A lone cysteine sits on a helix amid acidic side chains at this site on yeast small glutamine-rich tetratricopeptide repeat-containing protein 2, the target of a nanobody design. Nothing was measured at the bench: all structures and effects on binding were model predictions.

Target: MAHHHHHHVDDDDMMSASKEEIAALIVNYFSSIVEKKEISEDGADSLNVAMDCISEAFGFEREAVSGILGKSEFKGQHLADILNSASRVPES

Starting nanobody: EVQLQASGGGLVQAGGSLRLSCAASRSLDRFYRAGWYRQAPGKQRELVASIILRRMKFYPDSVKGRFAISRDNAENTVYLQMNSLKPEDTAVYYCNTRDYSGRSFWGQGTQVTVSS

This is the structural model for those sequences.
Amino acid sequence: MAHHHHHHVDDDDMMSASKEEIAALIVNYFSSIVEKKEISEDGADSLNVAMDCISEAFGFEREAVSGILGKSEFKGQHLADILNSASRVPES
Amino acid sequence: EVQLQASGGGLVQAGGSLRLSCAASRSLDRFYRAGWYRQAPGKQRELVASIILRRMKFYPDSVKGRFAISRDNAENTVYLQMNSLKPEDTAVYYCNTRDYSGRSFWGQGTQVTVSS
């Protein structure tokens, strides 16, 4: 009679980033690249399409990204900053 | 310089159908995305259908299987076919397009009223 069959809520607050939060971080990063003009004009066109495709695949609009991230442990963070911090972790 | 004209709204009984049209003043090839949104009084505007390029369609669960978006590049028109309409579908419906630079363009709303 284990309670194990009632545990699988894979997108709740179980200490891991949800797929939606990860997708929002990716979209937020791309939006930043386009906004700051850090990519070619053709690249920006591609990223605009990609941002909408990614957002809709995960059930949100790209304009909702700030709201999604504002409710998460990643609020105020950009993906690049998170990855740069992780890449400096000394190995044991 | 891009104008969108939404039409086809009206009063319909529950279970009925309507087809909304959104005519663009420029070729639809300039836009990679078109969408239909609705806003009921006192509610936030919500997406009810989108189409990216000519193939990738998205619908929220509330309308999936009942609504269908399409685009006709020859007529420069985006359509929303609404079937099995319910009173909760009552809203002002807006069309939207997005060009490759990320600019959005909005049409005027068209009222849809579904009586019970």

Numbering runs sequentially along each chain, not by an antibody scheme. The target offered D45, N48, V49, D52, C53, E56, A57, R62 and E63 on helices, and G59, F60 and E61 in a loop. Each mutant was made from, and compared with, the best design so far, called the incumbent. All changes were in the binder.

With R98→K/S101→D, predicted binding was reduced. R98 in CDR3 had formed salt bridges with target D52 and E63, while S101 only grazed target N48. Lysine's shorter reach or the added acid may have been unsuitable, but no reliable pose emerged to tell.

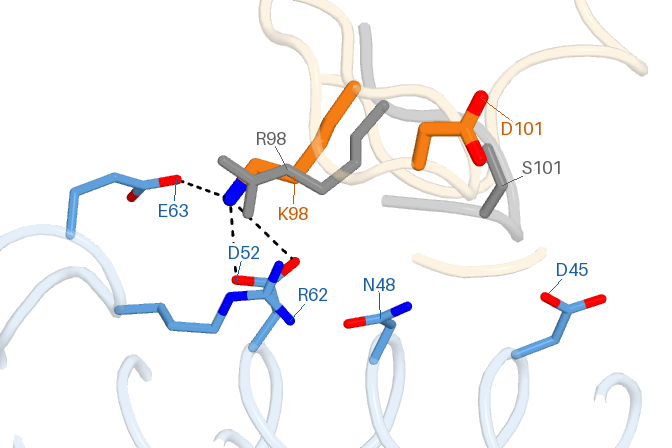
R98→K/S101→D near target D45, N48, D52, R62 and E63, with old side chains gray, new ones orange and target residues blue. These views use one predicted model apiece and draw its polar contacts as dashes; a bond that most other predictions lack is treated as absent in the text.

Computed binding went down sharply for Y32→N/F58→L/S101→I/G102→K. Y32 in CDR1 had lain against target N48, V49 and D52, hydrogen bonding to D52, R62 and the N48 backbone. Asparagine probably could not span that surface, though the model placed this mutant too uncertainly to separate the changes.

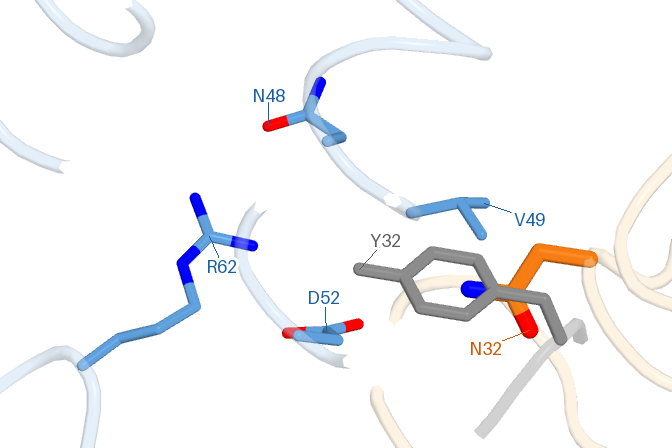
Y32→N beside target N48, V49, D52 and R62.

Y32→P/I52→Y/R98→F/G102→L was predicted to be very damaging. Binder Y32, I52 and R98 had all touched target D52, and the replacements removed both a hydrogen-bonding side chain and a positive charge there. No dependable complex was obtained.

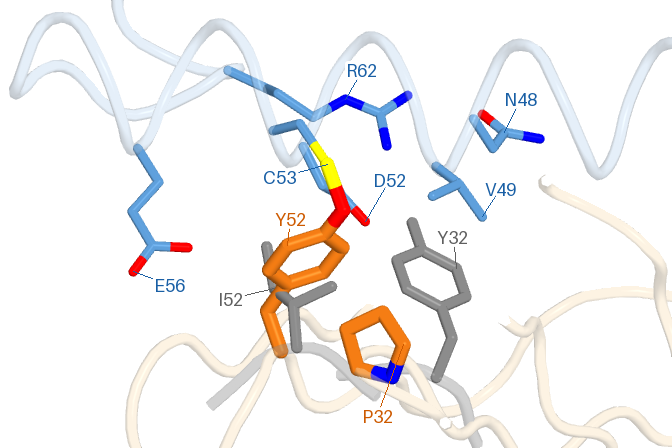
I52→Y and Y32→P with target N48, V49, D52, C53, E56 and R62.

For R33→Y/I52→V/F58→Q/Y100→S, predicted binding was greatly reduced. R33 in CDR1 had paired with target E56, and Y100 in CDR3 had covered target D45 and V49. Losing that charge and ring plausibly hurt, but the binding mode was unresolved.

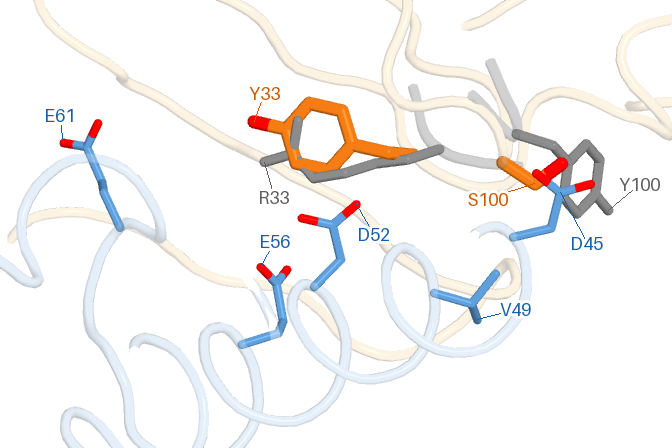
Y100→S and R33→Y with target D45, V49, D52, E56 and E61.

I52→F/Y100→E sent computed binding far down. I52 in CDR2 had rested on target D52 and C53, where a ring might not fit, and E100 would bring an acid near target D45. Without a trustworthy pose, both explanations remained conjecture.

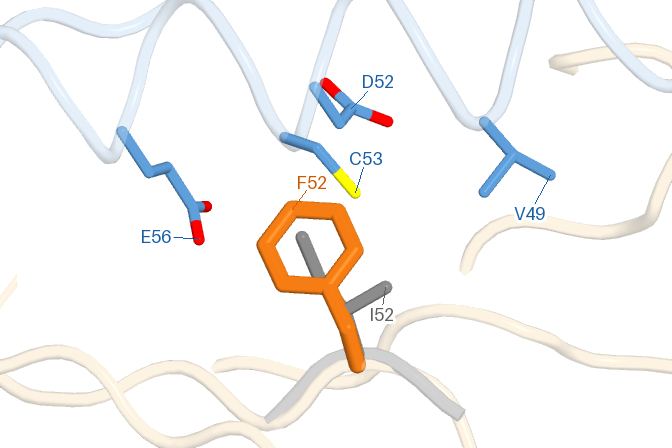
I52→F, laid onto the earlier design's pose, with target V49, D52, C53 and E56.

M56→Q improved predicted binding. Methionine at this CDR2 position had simply leaned on target C53. Glutamine, of similar length, kept that contact and added a hydrogen bond to the C53 backbone, the likely source of the gain. This mutant became the incumbent.

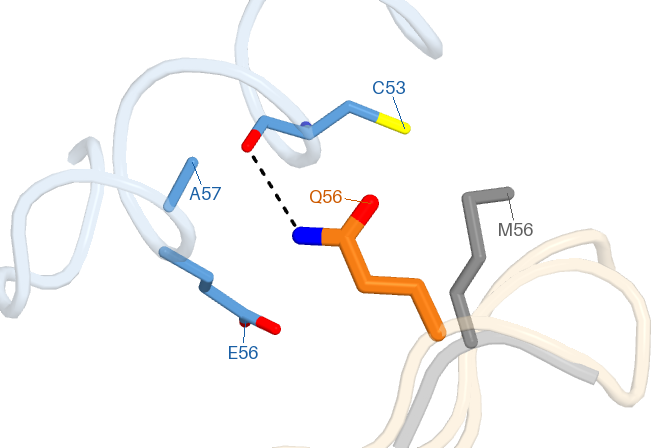
M56→Q beside target C53, E56 and A57.

Y100→W/G102→N was predicted to be highly damaging. The binder's Y100 had made a backbone hydrogen bond to target N48, which G102 scarcely reached. Both changes added bulk to CDR3, but no convincing pose showed whether either interfered.

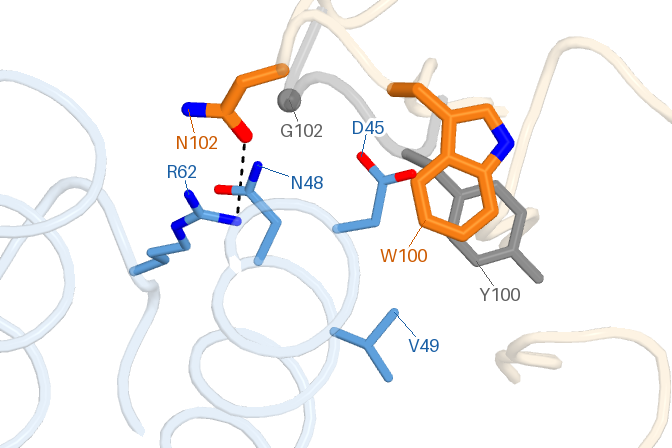
Y100→W/G102→N near target D45, N48, V49 and R62.

Computed binding fell steeply with Y100→W/S101→R. The binder's S101 had only brushed target D45 and N48, and arginine could in principle pair with that aspartate. The placement was uncertain, and suspicion fell on the tryptophan shared with the previous mutant.

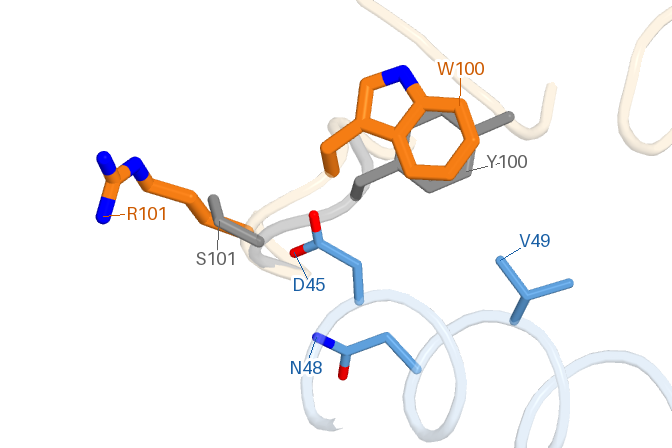
Y100→W/S101→R near target D45, N48 and V49.

After I52→Q, predicted binding was much reduced. Isoleucine had packed against target D52 and C53. Glutamine hydrogen bonded to target E56 and the D52 backbone but left C53, and framework Y37 stopped packing against target E61. New hydrogen bonds apparently could not replace a snug nonpolar fit.

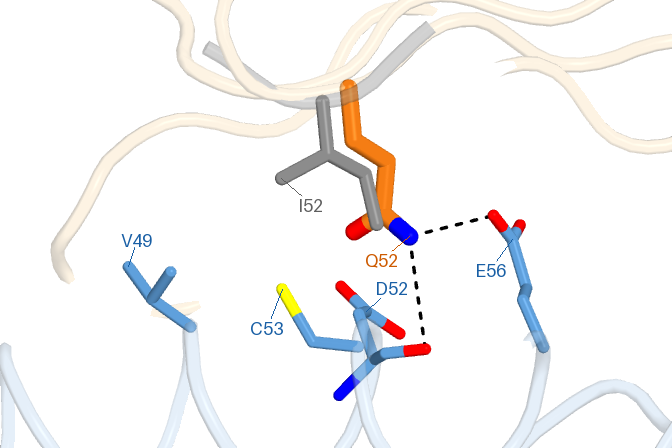
I52→Q among target V49, D52, C53 and E56.

Y32→L/I52→V/Y100→K/G102→I lowered computed binding greatly. The changes removed both tyrosines that had covered target V49 and shortened the side chain over target C53. Lost packing was a reasonable guess, although no pose was secure enough to check.

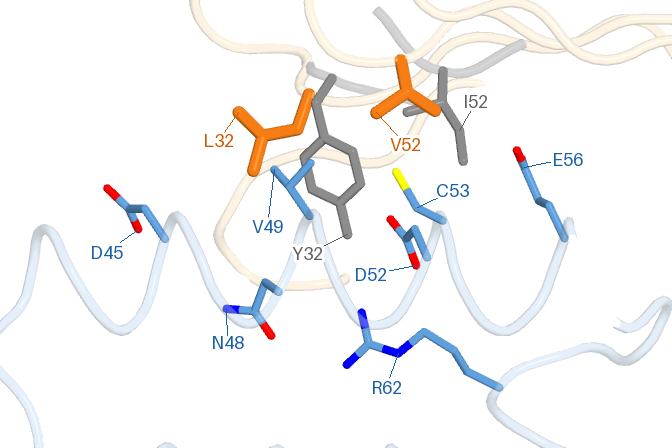
Y32→L and I52→V with target D45, N48, V49, D52, C53, E56 and R62.

Y100→W alone was predicted to be severely damaging. Tryptophan still lay on target D45 and V49, but the backbone hydrogen bond to target N48 disappeared. Farther away, binder Q56 lost its bond to target C53, framework L47 left target E61, and F58 in CDR2 left target G59. The larger ring seemed to shift the whole binder, and could have accounted for both earlier tryptophan results.

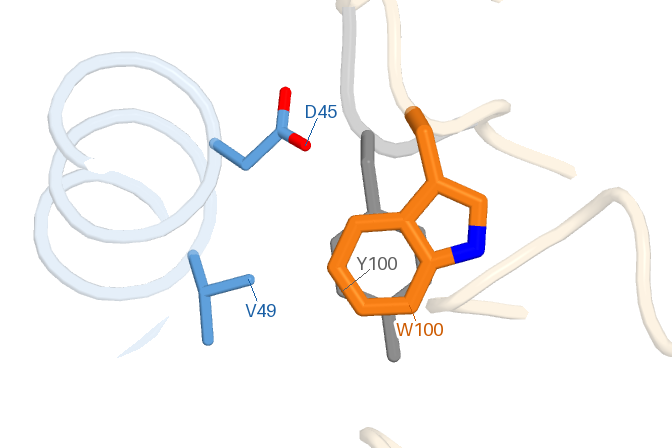
Y100→W against target D45 and V49.

Predicted binding was far weaker with Y32→V/Q56→I. Neither aliphatic side chain could make the hydrogen bonds that Y32 had made to target N48, D52 and R62, or Q56 to target C53. The model settled on no clear arrangement.

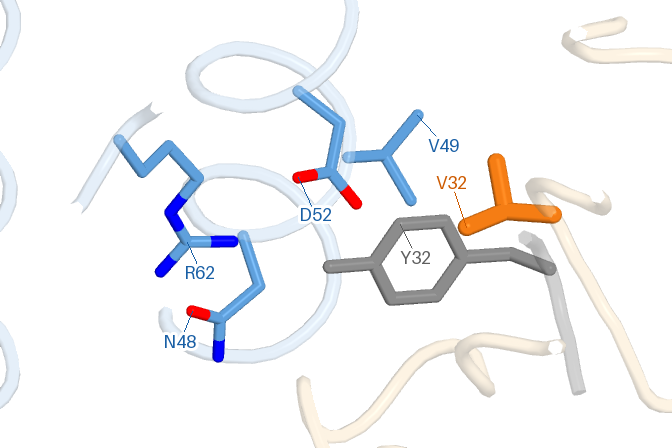
Y32→V near target N48, V49, D52 and R62.

R98→Y by itself drove computed binding sharply down, and no credible pose remained. Although arginine had sat close to the like-charged target R62, its salt bridges with target D52 and E63 apparently outweighed that repulsion. Tyrosine could supply neither.

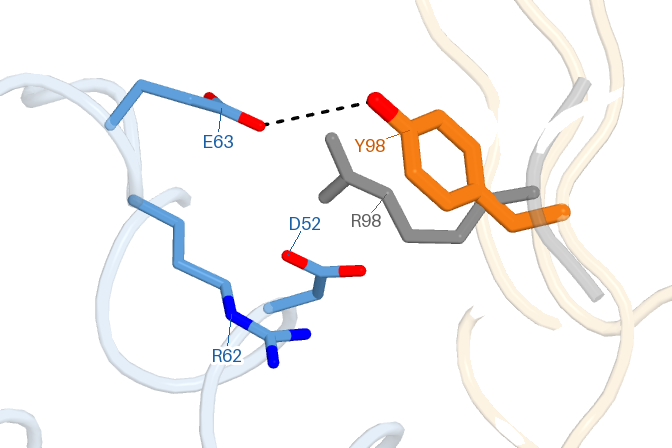
R98→Y near target D52, R62 and E63.

Under Y32→S/R33→K/A34→L/Q56→I, predicted binding was reduced. K33 preserved the salt bridge with target E56, but S32 hardly reached target V49 and D52, and neither L34 nor I56 held a steady contact. The interface rearranged: binder R45 paired with target E61 as Y37 lost its hydrogen bond there, and binder L53 settled on target V49. These gains seemingly fell short of the losses.

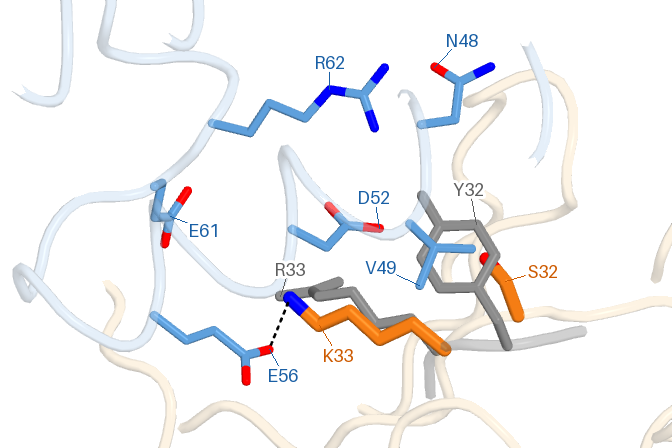
Y32→S and R33→K with target N48, V49, D52, E56, E61 and R62.

S50→N/R98→Y was predicted to be strongly damaging, with no well-defined complex. S50 in CDR2 had hydrogen bonded to target E56. Since R98→Y had already caused a large drop alone, little could be learned about the asparagine.

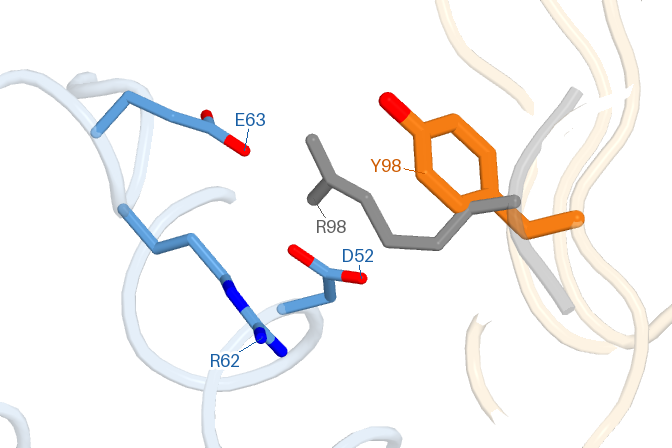
R98→Y, from the S50→N/R98→Y mutant, near target D52, R62 and E63.

Computed binding went up with L53→F/F58→L, both in CDR2. L53 had only skimmed target V49, whereas phenylalanine packed against it. In the incumbent, F58 had rested on target G59 alone, while leucine fitted against target E56, G59 and F60. Binder I52 also gained contact with target E56. Better nonpolar fit probably explained the result, though neither change was isolated. Both passed into the new incumbent.

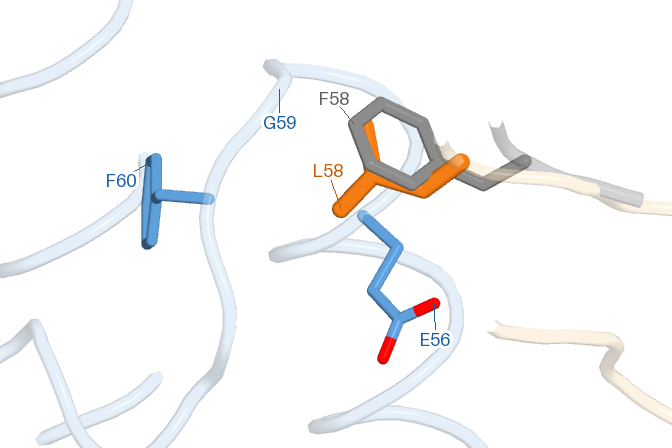
F58→L against target E56, G59 and F60.

R54→E/K57→T/S101→R/G102→N was predicted to be advantageous. CDR2 positions 54 and 57 made no lasting contact before or after. R101 traded serine's backbone hydrogen bond to target N48 for a salt bridge with target D45. N102, unlike glycine, packed on target N48 and hydrogen bonded to it and to target R62. Binder F53 also reached target C53, while Y32 lost its bond to the target N48 backbone, R33 left target D52 and Y100 left target D45.

The new CDR3 contacts were the likeliest cause, but the credit belonged to the set, which was carried forward. R101 and N102 had each appeared earlier beside W100, a reminder that one damaging change can obscure its companions.

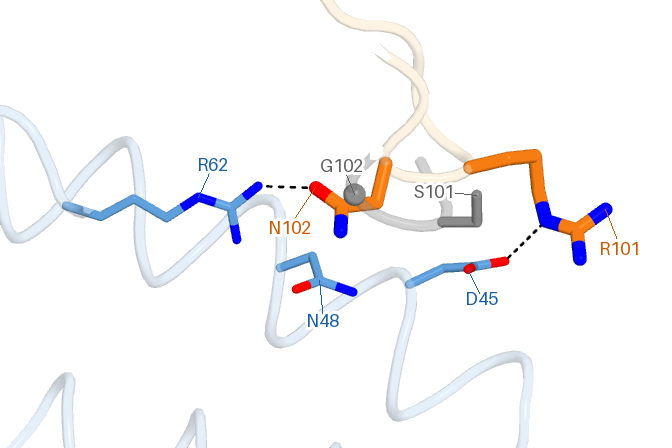
S101→R and G102→N with target D45, N48 and R62.

With Y32→A/R33→K/R101→S/N102→G, predicted binding was greatly reduced. K33 retained the salt bridges that R33 by then made with target E56 and E61. A32 touched target V49 but lost D52, and the CDR3 reversions gave up the salt bridge with target D45 and asparagine's hydrogen bonds to target N48 and R62. Those losses probably mattered more than the lysine.

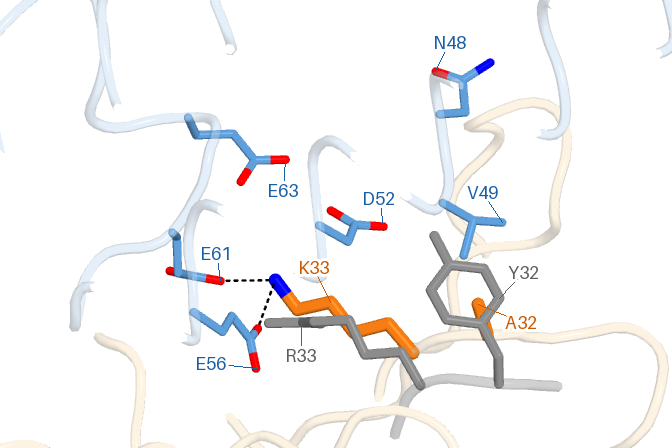
R33→K and Y32→A with target N48, V49, D52, E56, E61 and E63.

The best design overall therefore carried L53→F/R54→E/M56→Q/K57→T/F58→L/S101→R/G102→N. Its predicted binding was far better than that of the start, with moderate confidence in the modelled interface.

Final nanobody: EVQLQASGGGLVQAGGSLRLSCAASRSLDRFYRAGWYRQAPGKQRELVASIIFERQTLYPDSVKGRFAISRDNAENTVYLQMNSLKPEDTAVYYCNTRDYRNRSFWGQGTQVTVSS

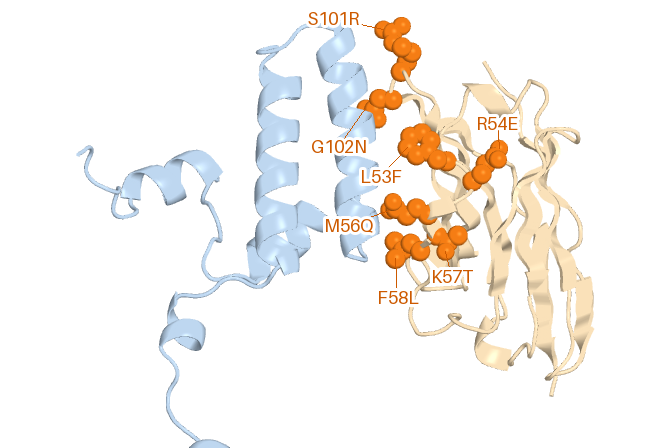
The final complex, with the target pale blue, the binder pale orange and side chains that differ from the start as orange spheres.

Overall, the predictions favored a binder that met the target's acids with positive charges: R98 for D52 and E63, R33 for E56 and E61, and R101 for D45. They favored nonpolar side chains of fitting size, with binder I52 and F53 over target C53 and V49, and L58 along target E56, G59 and F60. Hydrogen bonds completed the interface, from binder Y32 to target D52, Y37 to E61, S50 to E56, Q56 to the C53 backbone, and N102 to N48 and R62.

The clearest things to avoid, each predicted to be very damaging alone, were glutamine at binder position 52, tyrosine at 98 and tryptophan at 100. Every mutant lacking Y32 also had lower computed binding, though always with other changes present, so keeping that tyrosine was the safer choice.